User: The target is a DUF177 domain-containing protein from Fusobacterium. Its binding site spans helices, strands and neighboring loops, and the binder is a 75-residue minibinder.

Target: MKIKLSEIDVVINKKFDYTISKLEDINLIEDIVVEGNIKKEKNEYVIFGKYSTKILTNCVRCLSEVIIDLNEKEFLGVAISKKEYEEYLNNLEKNMIMDDKDYLEIENDEIDIDEIVRQQLILDMPQYPSCYPECEDETYLKKYSGEETDSRWAGLMNIKINN

Starting binder: DEEIYELLFRLLRNVDNKKEAKKLVKEILKVIKREFPKDAESLSRLLKMLKHSSGPNKKRIIVKVLKIIQKRSNQ

This is the structural model for those sequences.
């Protein structure tokens, strides 16, 4: 979803609530639910909100399919003019001082929320997706090697994956 | 690591040059796998997004990579 700056300039706080059905190179199990706000603050537009989705990927150990649950993951962006963004890049290169703000360049007087979510989702993915708490084969071997003292077998289902 | 920052800033300056950008991404990925193995997959995913991103979105992605690397270098 792209939001025009003119829509934001007429309200104090522009709310958005929508879904994304498809993203390039990401295997979605369900639509991404996106909600948040855009606020104009001086010469900046502050975008903040949450997204939720489930993605399908593969365990790096056993290659089984695993579901990654991304629930109420936060995003934040600060949209600025092209001129301000170029000044930001120049200062970044010269001084190597990086703040916590995630600046983005306003293009065509629009803010692309989908792209903010897409980039945040990529960062929110685990580095090495794996079965939780362990792979079926590893769970089997571990369970029988110490089974008489372990009653937690019910928590070894690999369909419930936490980050 | 001065090498990775030099490569990333060269990529920033050359985002619109597809041939040069592809060469730089290859070099950057080699350095990332060697120097930042804990972040290599996340950084690789980000850099792969470049080919499907607009010019402004490409710059933003490269800055994200820079920030992650700087944060890891300080640890």
């Amino acid at each position: 979803m792209k939001i025009k700056l003119s829509e934001i300039d007429v309200v104090i706080n522009k709310k958005f609530d929508y879904t994304i059905s498809k993203l390039e190179d990401i295997n979605l199990i369900e639509d991404i639910v996106v909600e948040g706000n855009i606020k104009k603050e001086k010469n900046e537009y502050v975008i903040f909100g949450k997204y939720s989705t489930k993605i399908l990927t593969n365990c790096v150990r056993c290659l089984s399919e695993v579901i990654i649950d991304l629930n109420e993951k936060e995003f934040l962006g600060v949209a600025i003019s092209k001129k301000e963004y170029e000044e930001y890049l120049n200062n970044l290169e010269k001084n190597m001082i990086m703040d916590d703000k995630d600046y983005l360049e306003i293009e065509n007087d629009e803010i692309d929320i989908d792209e903010i979510v897409r980039q945040q989702l990529i960062l929110d993915m685990p580095q090495y997706p794996s079965c939780y708490p362990e792979c079926e084969d590893e769970t089997y071997l571990k369970k029988y090697s110490g089974e008489e003292t372990d009653s937690r077998w019910a928590g070894l289902m690999n369909i419930k994956i936490n980050n | 690591d001065e090498e990775i920052y030099e490569l990333l800033f060269r990529l920033l300056r050359n985002v619109d040059n597809k041939k040069e950008a592809k060469k730089l991404v290859k070099e950057i990925l080699k350095v990332i796998k060697r120097e930042f193995p804990k972040d290599a997959e996340s950084l690789s995913r980000l850099l792969k997004m470049l080919k499907h991103s607009s010019g402004p979105n490409k710059k933003r992605i490269i800055v994200k990579v820079l920030k992650i690397i700087q944060k890891r270098s300080n640890q």

How do they meet?

Reply: Binder helix 1 lies against target L89, L92, E93 and M96. Helix 3 covers target I122 and the loop around Q127, while helix 4 reaches from target E107 past Q119 to M98. All structures and binding effects here are computed predictions, not measurements. Each design modifies the best one so far, called the parent sequence.

User: Is L12W+R13L+E41R+V63R predicted to weaken binding?

Reply: Yes, greatly. In the parent, binder L12 touches target L89, R13 pairs with E93, E41 meets Q127, and V63 rests on Y88 and L92. The variant cannot be placed reliably, so its contacts are unknown. Crowding or charging a hydrophobic patch may hurt, but no single substitution can be blamed.

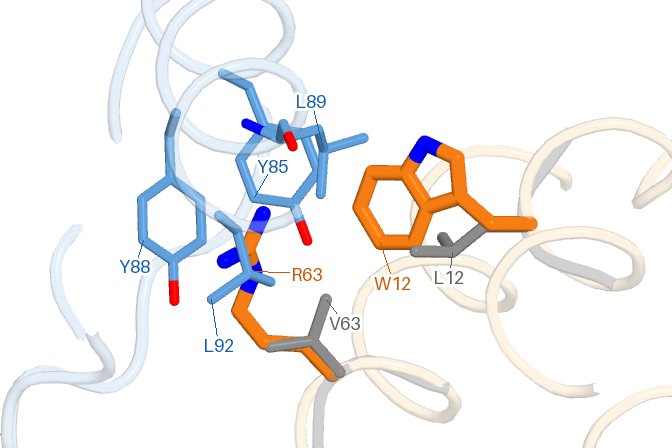
V63R and L12W overlaid on the parent's pose near target Y85, Y88, L89 and L92, with old side chains gray, new ones orange and target residues blue. The close-ups each come from a single predicted structure, whose polar contacts are dashed; the text counts only contacts that most of the models share.

User: What is the prediction for K38E: tighter, looser or the same?

Reply: About the same. This binder loop residue goes from grazing target Q127 and Y128 to forming a backbone hydrogen bond with Q127. Losses elsewhere, including binder S53's bond to target R118, may offset that. The parent stays.

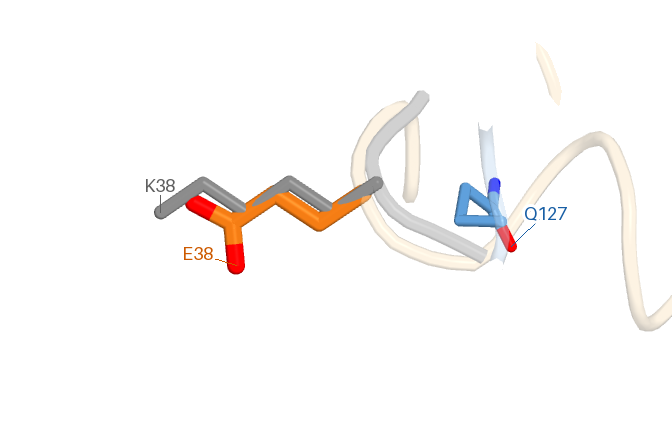
K38E beside target Q127.

User: Is K38M+K59Y+L66E+K67E predicted to bind more strongly?

Reply: No, it appears to bind far more weakly, and no dependable pose emerges. In the parent's helix 4, K59 pairs with target E86, L66 touches M98, and K67 pairs with D99. Removing positive charges and adding negative ones near this acidic surface plausibly hurts, though the effects cannot be separated.

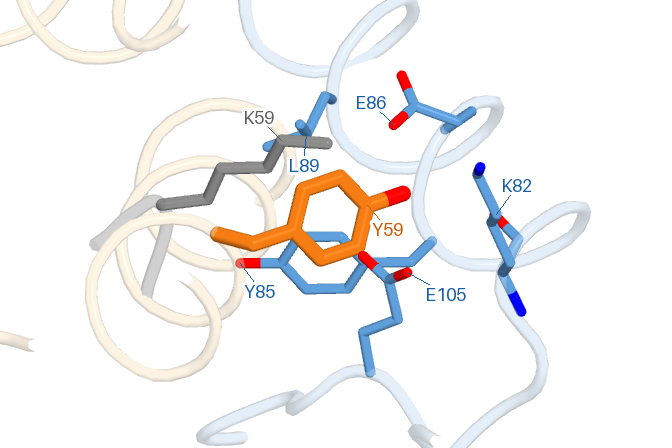
K59Y overlaid on the parent's pose near target Y85, E86 and E105.

User: Does R60K impair predicted binding?

Reply: Yes, it does. Lysine in helix 4 keeps arginine's contacts with target L104 and Q119 but loses the salt bridge to D102. Its narrower charged tip may fit this spot less well.

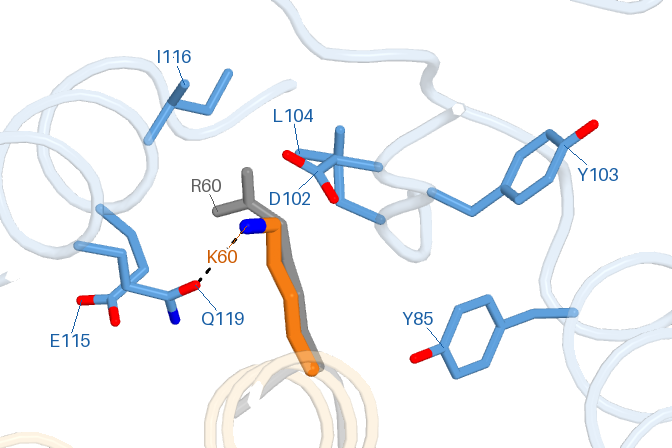
R60K among target D102, L104 and Q119.

User: Is Q70Y expected to make this a weaker binder?

Reply: No, a stronger one. Glutamine in helix 4 hydrogen-bonds to the backbone of target M96 and touches M98. Tyrosine gives up that bond and lies against both methionines, whose flexible, nonpolar side chains probably suit an aromatic ring. Q70Y joins the parent sequence.

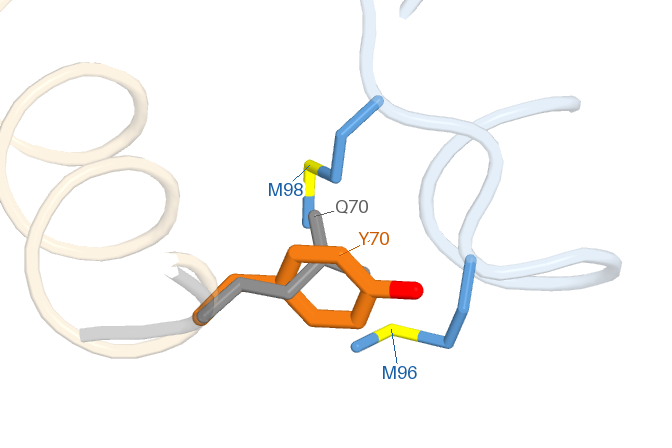
Q70Y beside target M96 and M98.

User: Does F9Y+R13Y+K59M+I61E hold the target more tightly?

Reply: Seemingly not; its predicted grip loosens sharply. The parent's F9 sits against target L92, E93 and M96, R13 pairs with E93, K59 touches Y85, and I61 meets Q119. The variant has no trustworthy pose. Losing the E93 pairing or putting charge at position 61 could contribute.

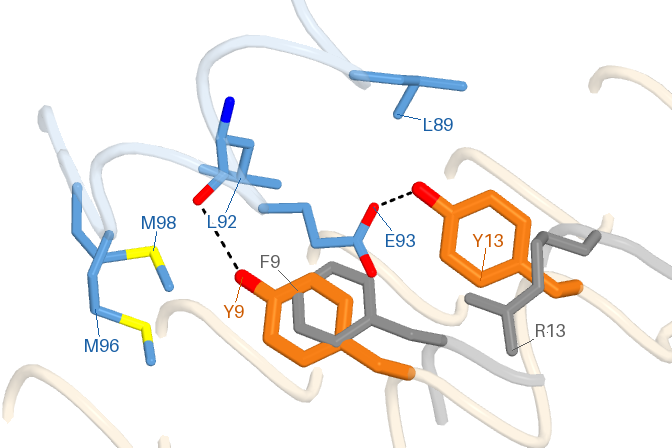
F9Y and R13Y near target L92, E93 and M96.

User: Does R60T weaken modelled binding?

Reply: No, it strengthens it. Threonine keeps the packing against target L104 and the hydrogen bond to Q119, and adds contact with Y85. Binder K67 also switches its salt bridge from target D99 to D102. In this parent, R60 already lacks its D102 pairing, so a compact polar residue may fit better than a long charged one. R60T is carried forward.

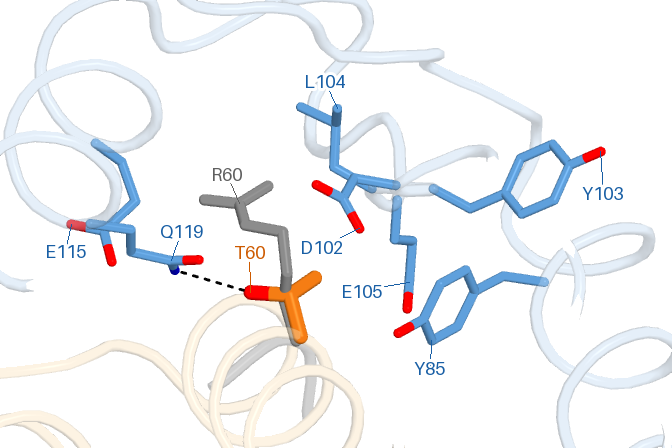
R60T among target Y85, D102, L104 and Q119.

User: Give a verdict on K59R: tighter, looser or the same?

Reply: Much the same, by prediction. This helix 4 position trades packing against target Y85 for a salt bridge with E105, apparently an even exchange. Lysine stays.

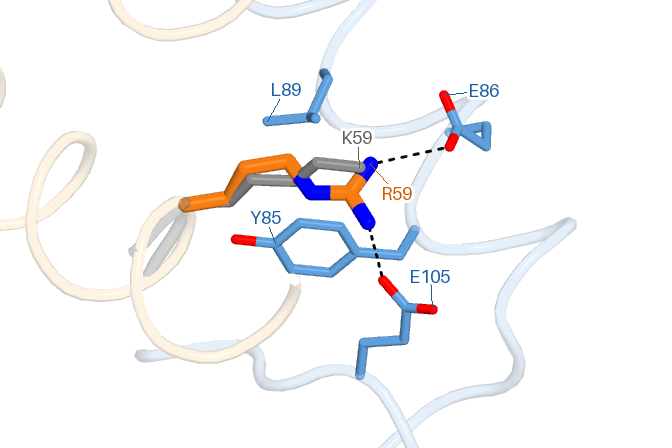
K59R near target Y85, E86 and E105.

User: Is F9G+R13Y+D39K+R45A predicted to bind more strongly?

Reply: No, much more weakly. Binder positions 9 and 13 lose their steady contacts around target E93. R45 lies along target I122 and M125 and bonds to the backbone of P126 and Q127, whereas alanine only brushes I122. Binder position 39 remains marginal. Stripping contacts from helices 1 and 3 together probably explains the drop.

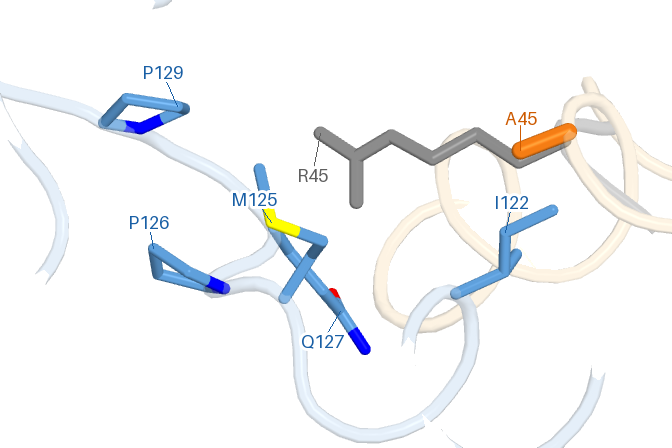
R45A near target I122, M125, P126 and Q127.

User: Does S54T impair binding?

Reply: No; predicted binding is left intact. Either loop residue only skims target E107, so the added methyl group seems to have little to do. The parent is unchanged.

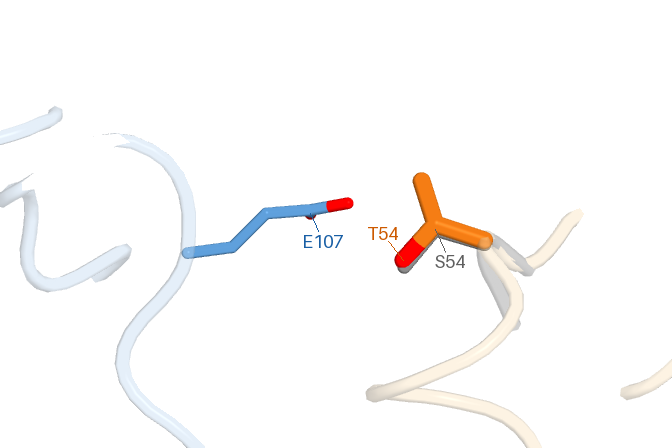
S54T beside target E107.

User: Does K48Y make this a weaker binder?

Reply: No, computed binding is about unchanged. Lysine in helix 3 scarcely reaches target D25, and tyrosine finds no lasting partner, suggesting a peripheral position. It is not adopted.

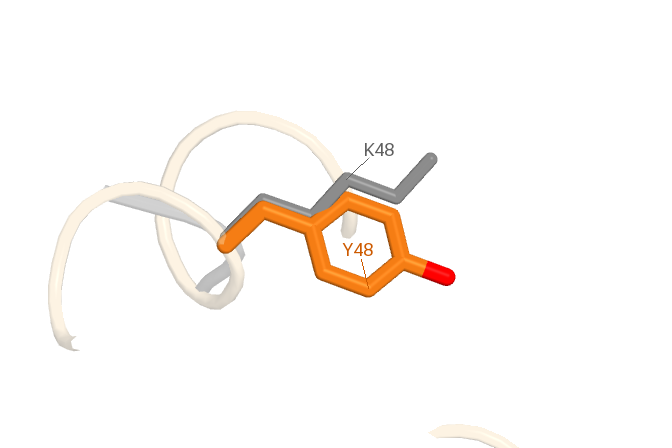
K48Y, with no target residue close enough to draw.

User: Does K38E+S42T+M49L+N57Q hold on more tightly?

Reply: Seemingly yes, according to the prediction. Binder Q57 in helix 4 still touches target E115 and adds a hydrogen bond to D112, perhaps through its longer reach. E38 and T42 preserve bonds to target Q127, while L49 keeps methionine's packing against target R118, Q119 and I122. Elsewhere, binder H52 gains a bond to target D25, and binder K64 trades its D102 salt bridge for a bond to Q119 and contact with L123. The credit belongs to the group, and all four enter the parent sequence.

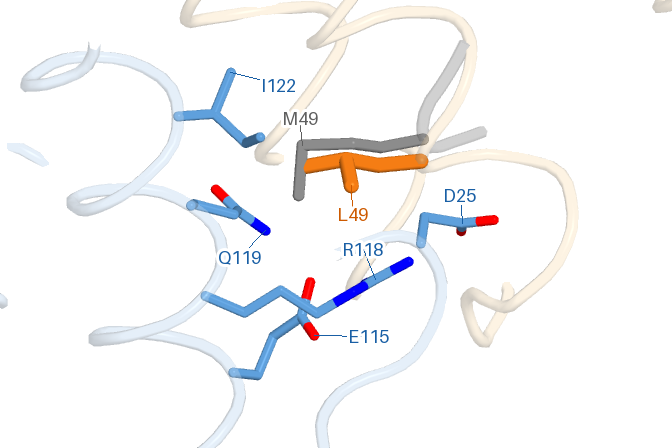
M49L among target R118, Q119 and I122.

User: Does H52T weaken binding?

Reply: No, modelled binding looks unaffected. This loop position still touches target E24, and its hydrogen bond moves from D25 to R118, which may compensate. Histidine stays.

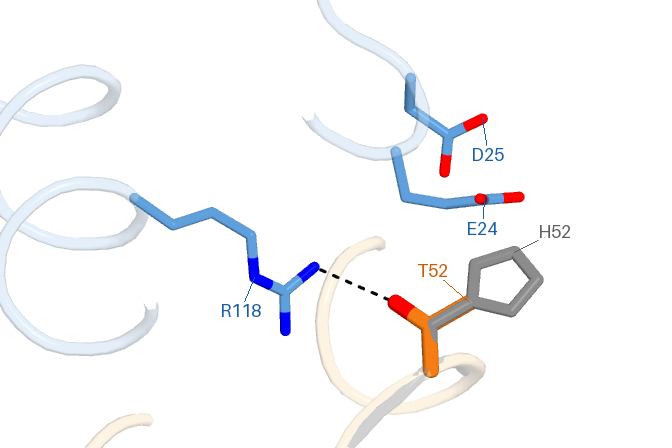
H52T near target E24, D25 and R118.

User: And E41D+S54N+V63A+L66I: tighter, looser or the same?

Reply: Predicted to be about the same. Binder D41 adds hydrogen bonds with target Q127 and Y128, and N54 keeps the bond to E107. In helix 4, A63 largely lets go of target L92, while position 66 shifts from M98 to L92. Gains and losses may cancel, and the parent stands.

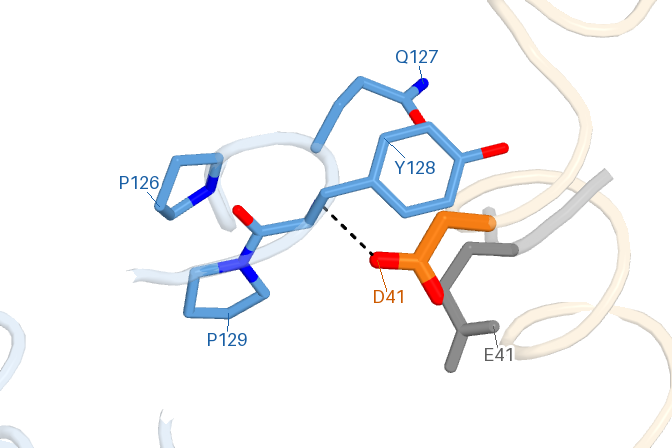
E41D beside target P126, Q127, Y128 and P129.

User: Is Y5F predicted to bind more strongly?

Reply: No, it appears comparable. Either ring in helix 1 rests on target M96, suggesting that the hydroxyl matters little. Tyrosine remains.

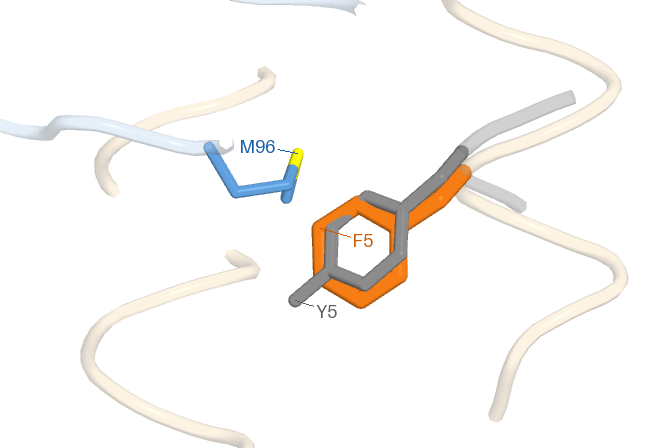
Y5F beside target M96.

User: Does L12M+L49V+H52R+I61V impair binding?

Reply: Yes, predicted binding suffers. Binder M12 and V61 retain contact with target L89 and Q119 respectively, and R52 gains salt bridges to E24 and D25. However, V49 hardly reaches target R118 and I122, and binder S53 and T60 lose their hydrogen bonds. Valine may be too short at position 49, though it is not tested alone.

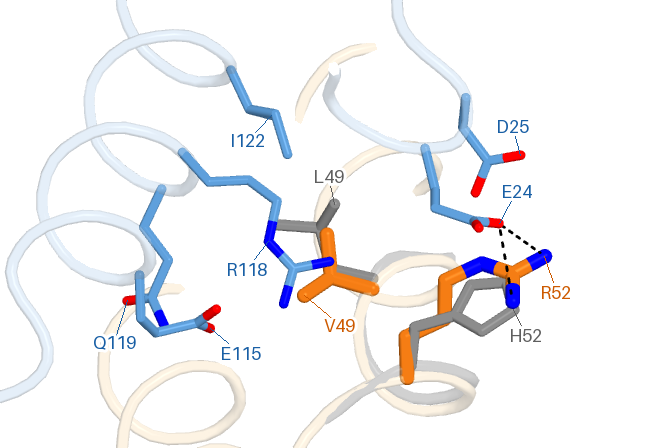
H52R and L49V near target E24, D25, R118 and I122.

User: Does E41I make this a weaker binder?

Reply: No, expected binding is essentially unchanged. Isoleucine in helix 3 adds packing against target Y128 and a backbone bond to Q127, but neighboring binder T42 loses its bonds to Q127, possibly cancelling the gain. It is not kept.

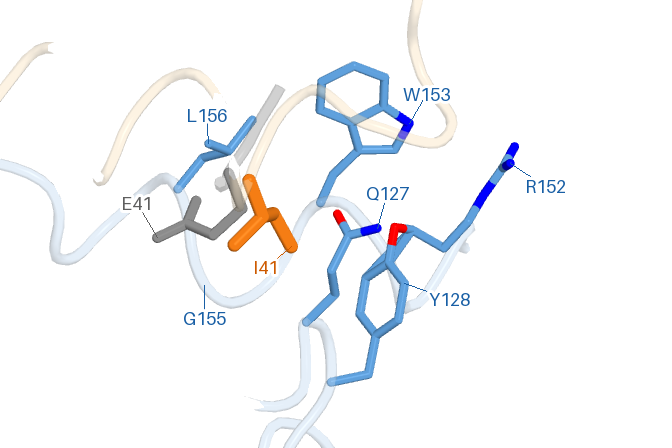
E41I near target Q127, Y128 and W153.

User: Which design is best overall?

Reply: The one carrying K38E+S42T+M49L+N57Q+R60T+Q70Y. It is predicted to bind far better than the starting design, with a confidently modelled interface.

Final binder: DEEIYELLFRLLRNVDNKKEAKKLVKEILKVIKREFPEDAETLSRLLKLLKHSSGPQKKTIIVKVLKIIYKRSNQ

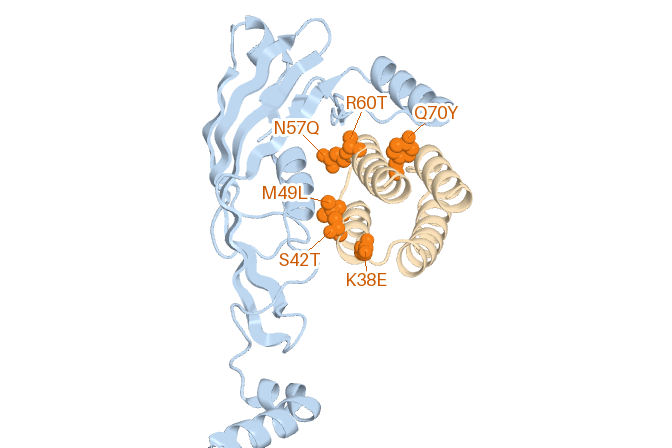
The final complex, with the target pale blue, the binder pale orange and substituted side chains as orange spheres.

User: What does this target want from a binder?

Reply: The predictions favor nonpolar cover over two target patches. Around L89, L92, M96 and M98, that means aromatic rings at binder positions 5, 9 and 70, supported by aliphatic side chains at 12, 63 and 66. Around target I122, it means leucine-sized side chains at 46 and 49, with the long arm of R45 alongside.

They also favor polar partners: compact T60 for target Q119, Q57 for D112, T42 for Q127, and positive R13 and K67 for E93 and D102. Only Y70 and T60 improve predicted binding as single substitutions; the other preferences are inferred from contacts and grouped changes. Binder positions 38, 41, 48, 52, 54 and 59 tolerate the single replacements tried.

The predictions argue against lysine at 60 and, less certainly, against shrinking 9, 45 or 49, charging 61, 63 or 66, or removing the positive charge at 13 or 67.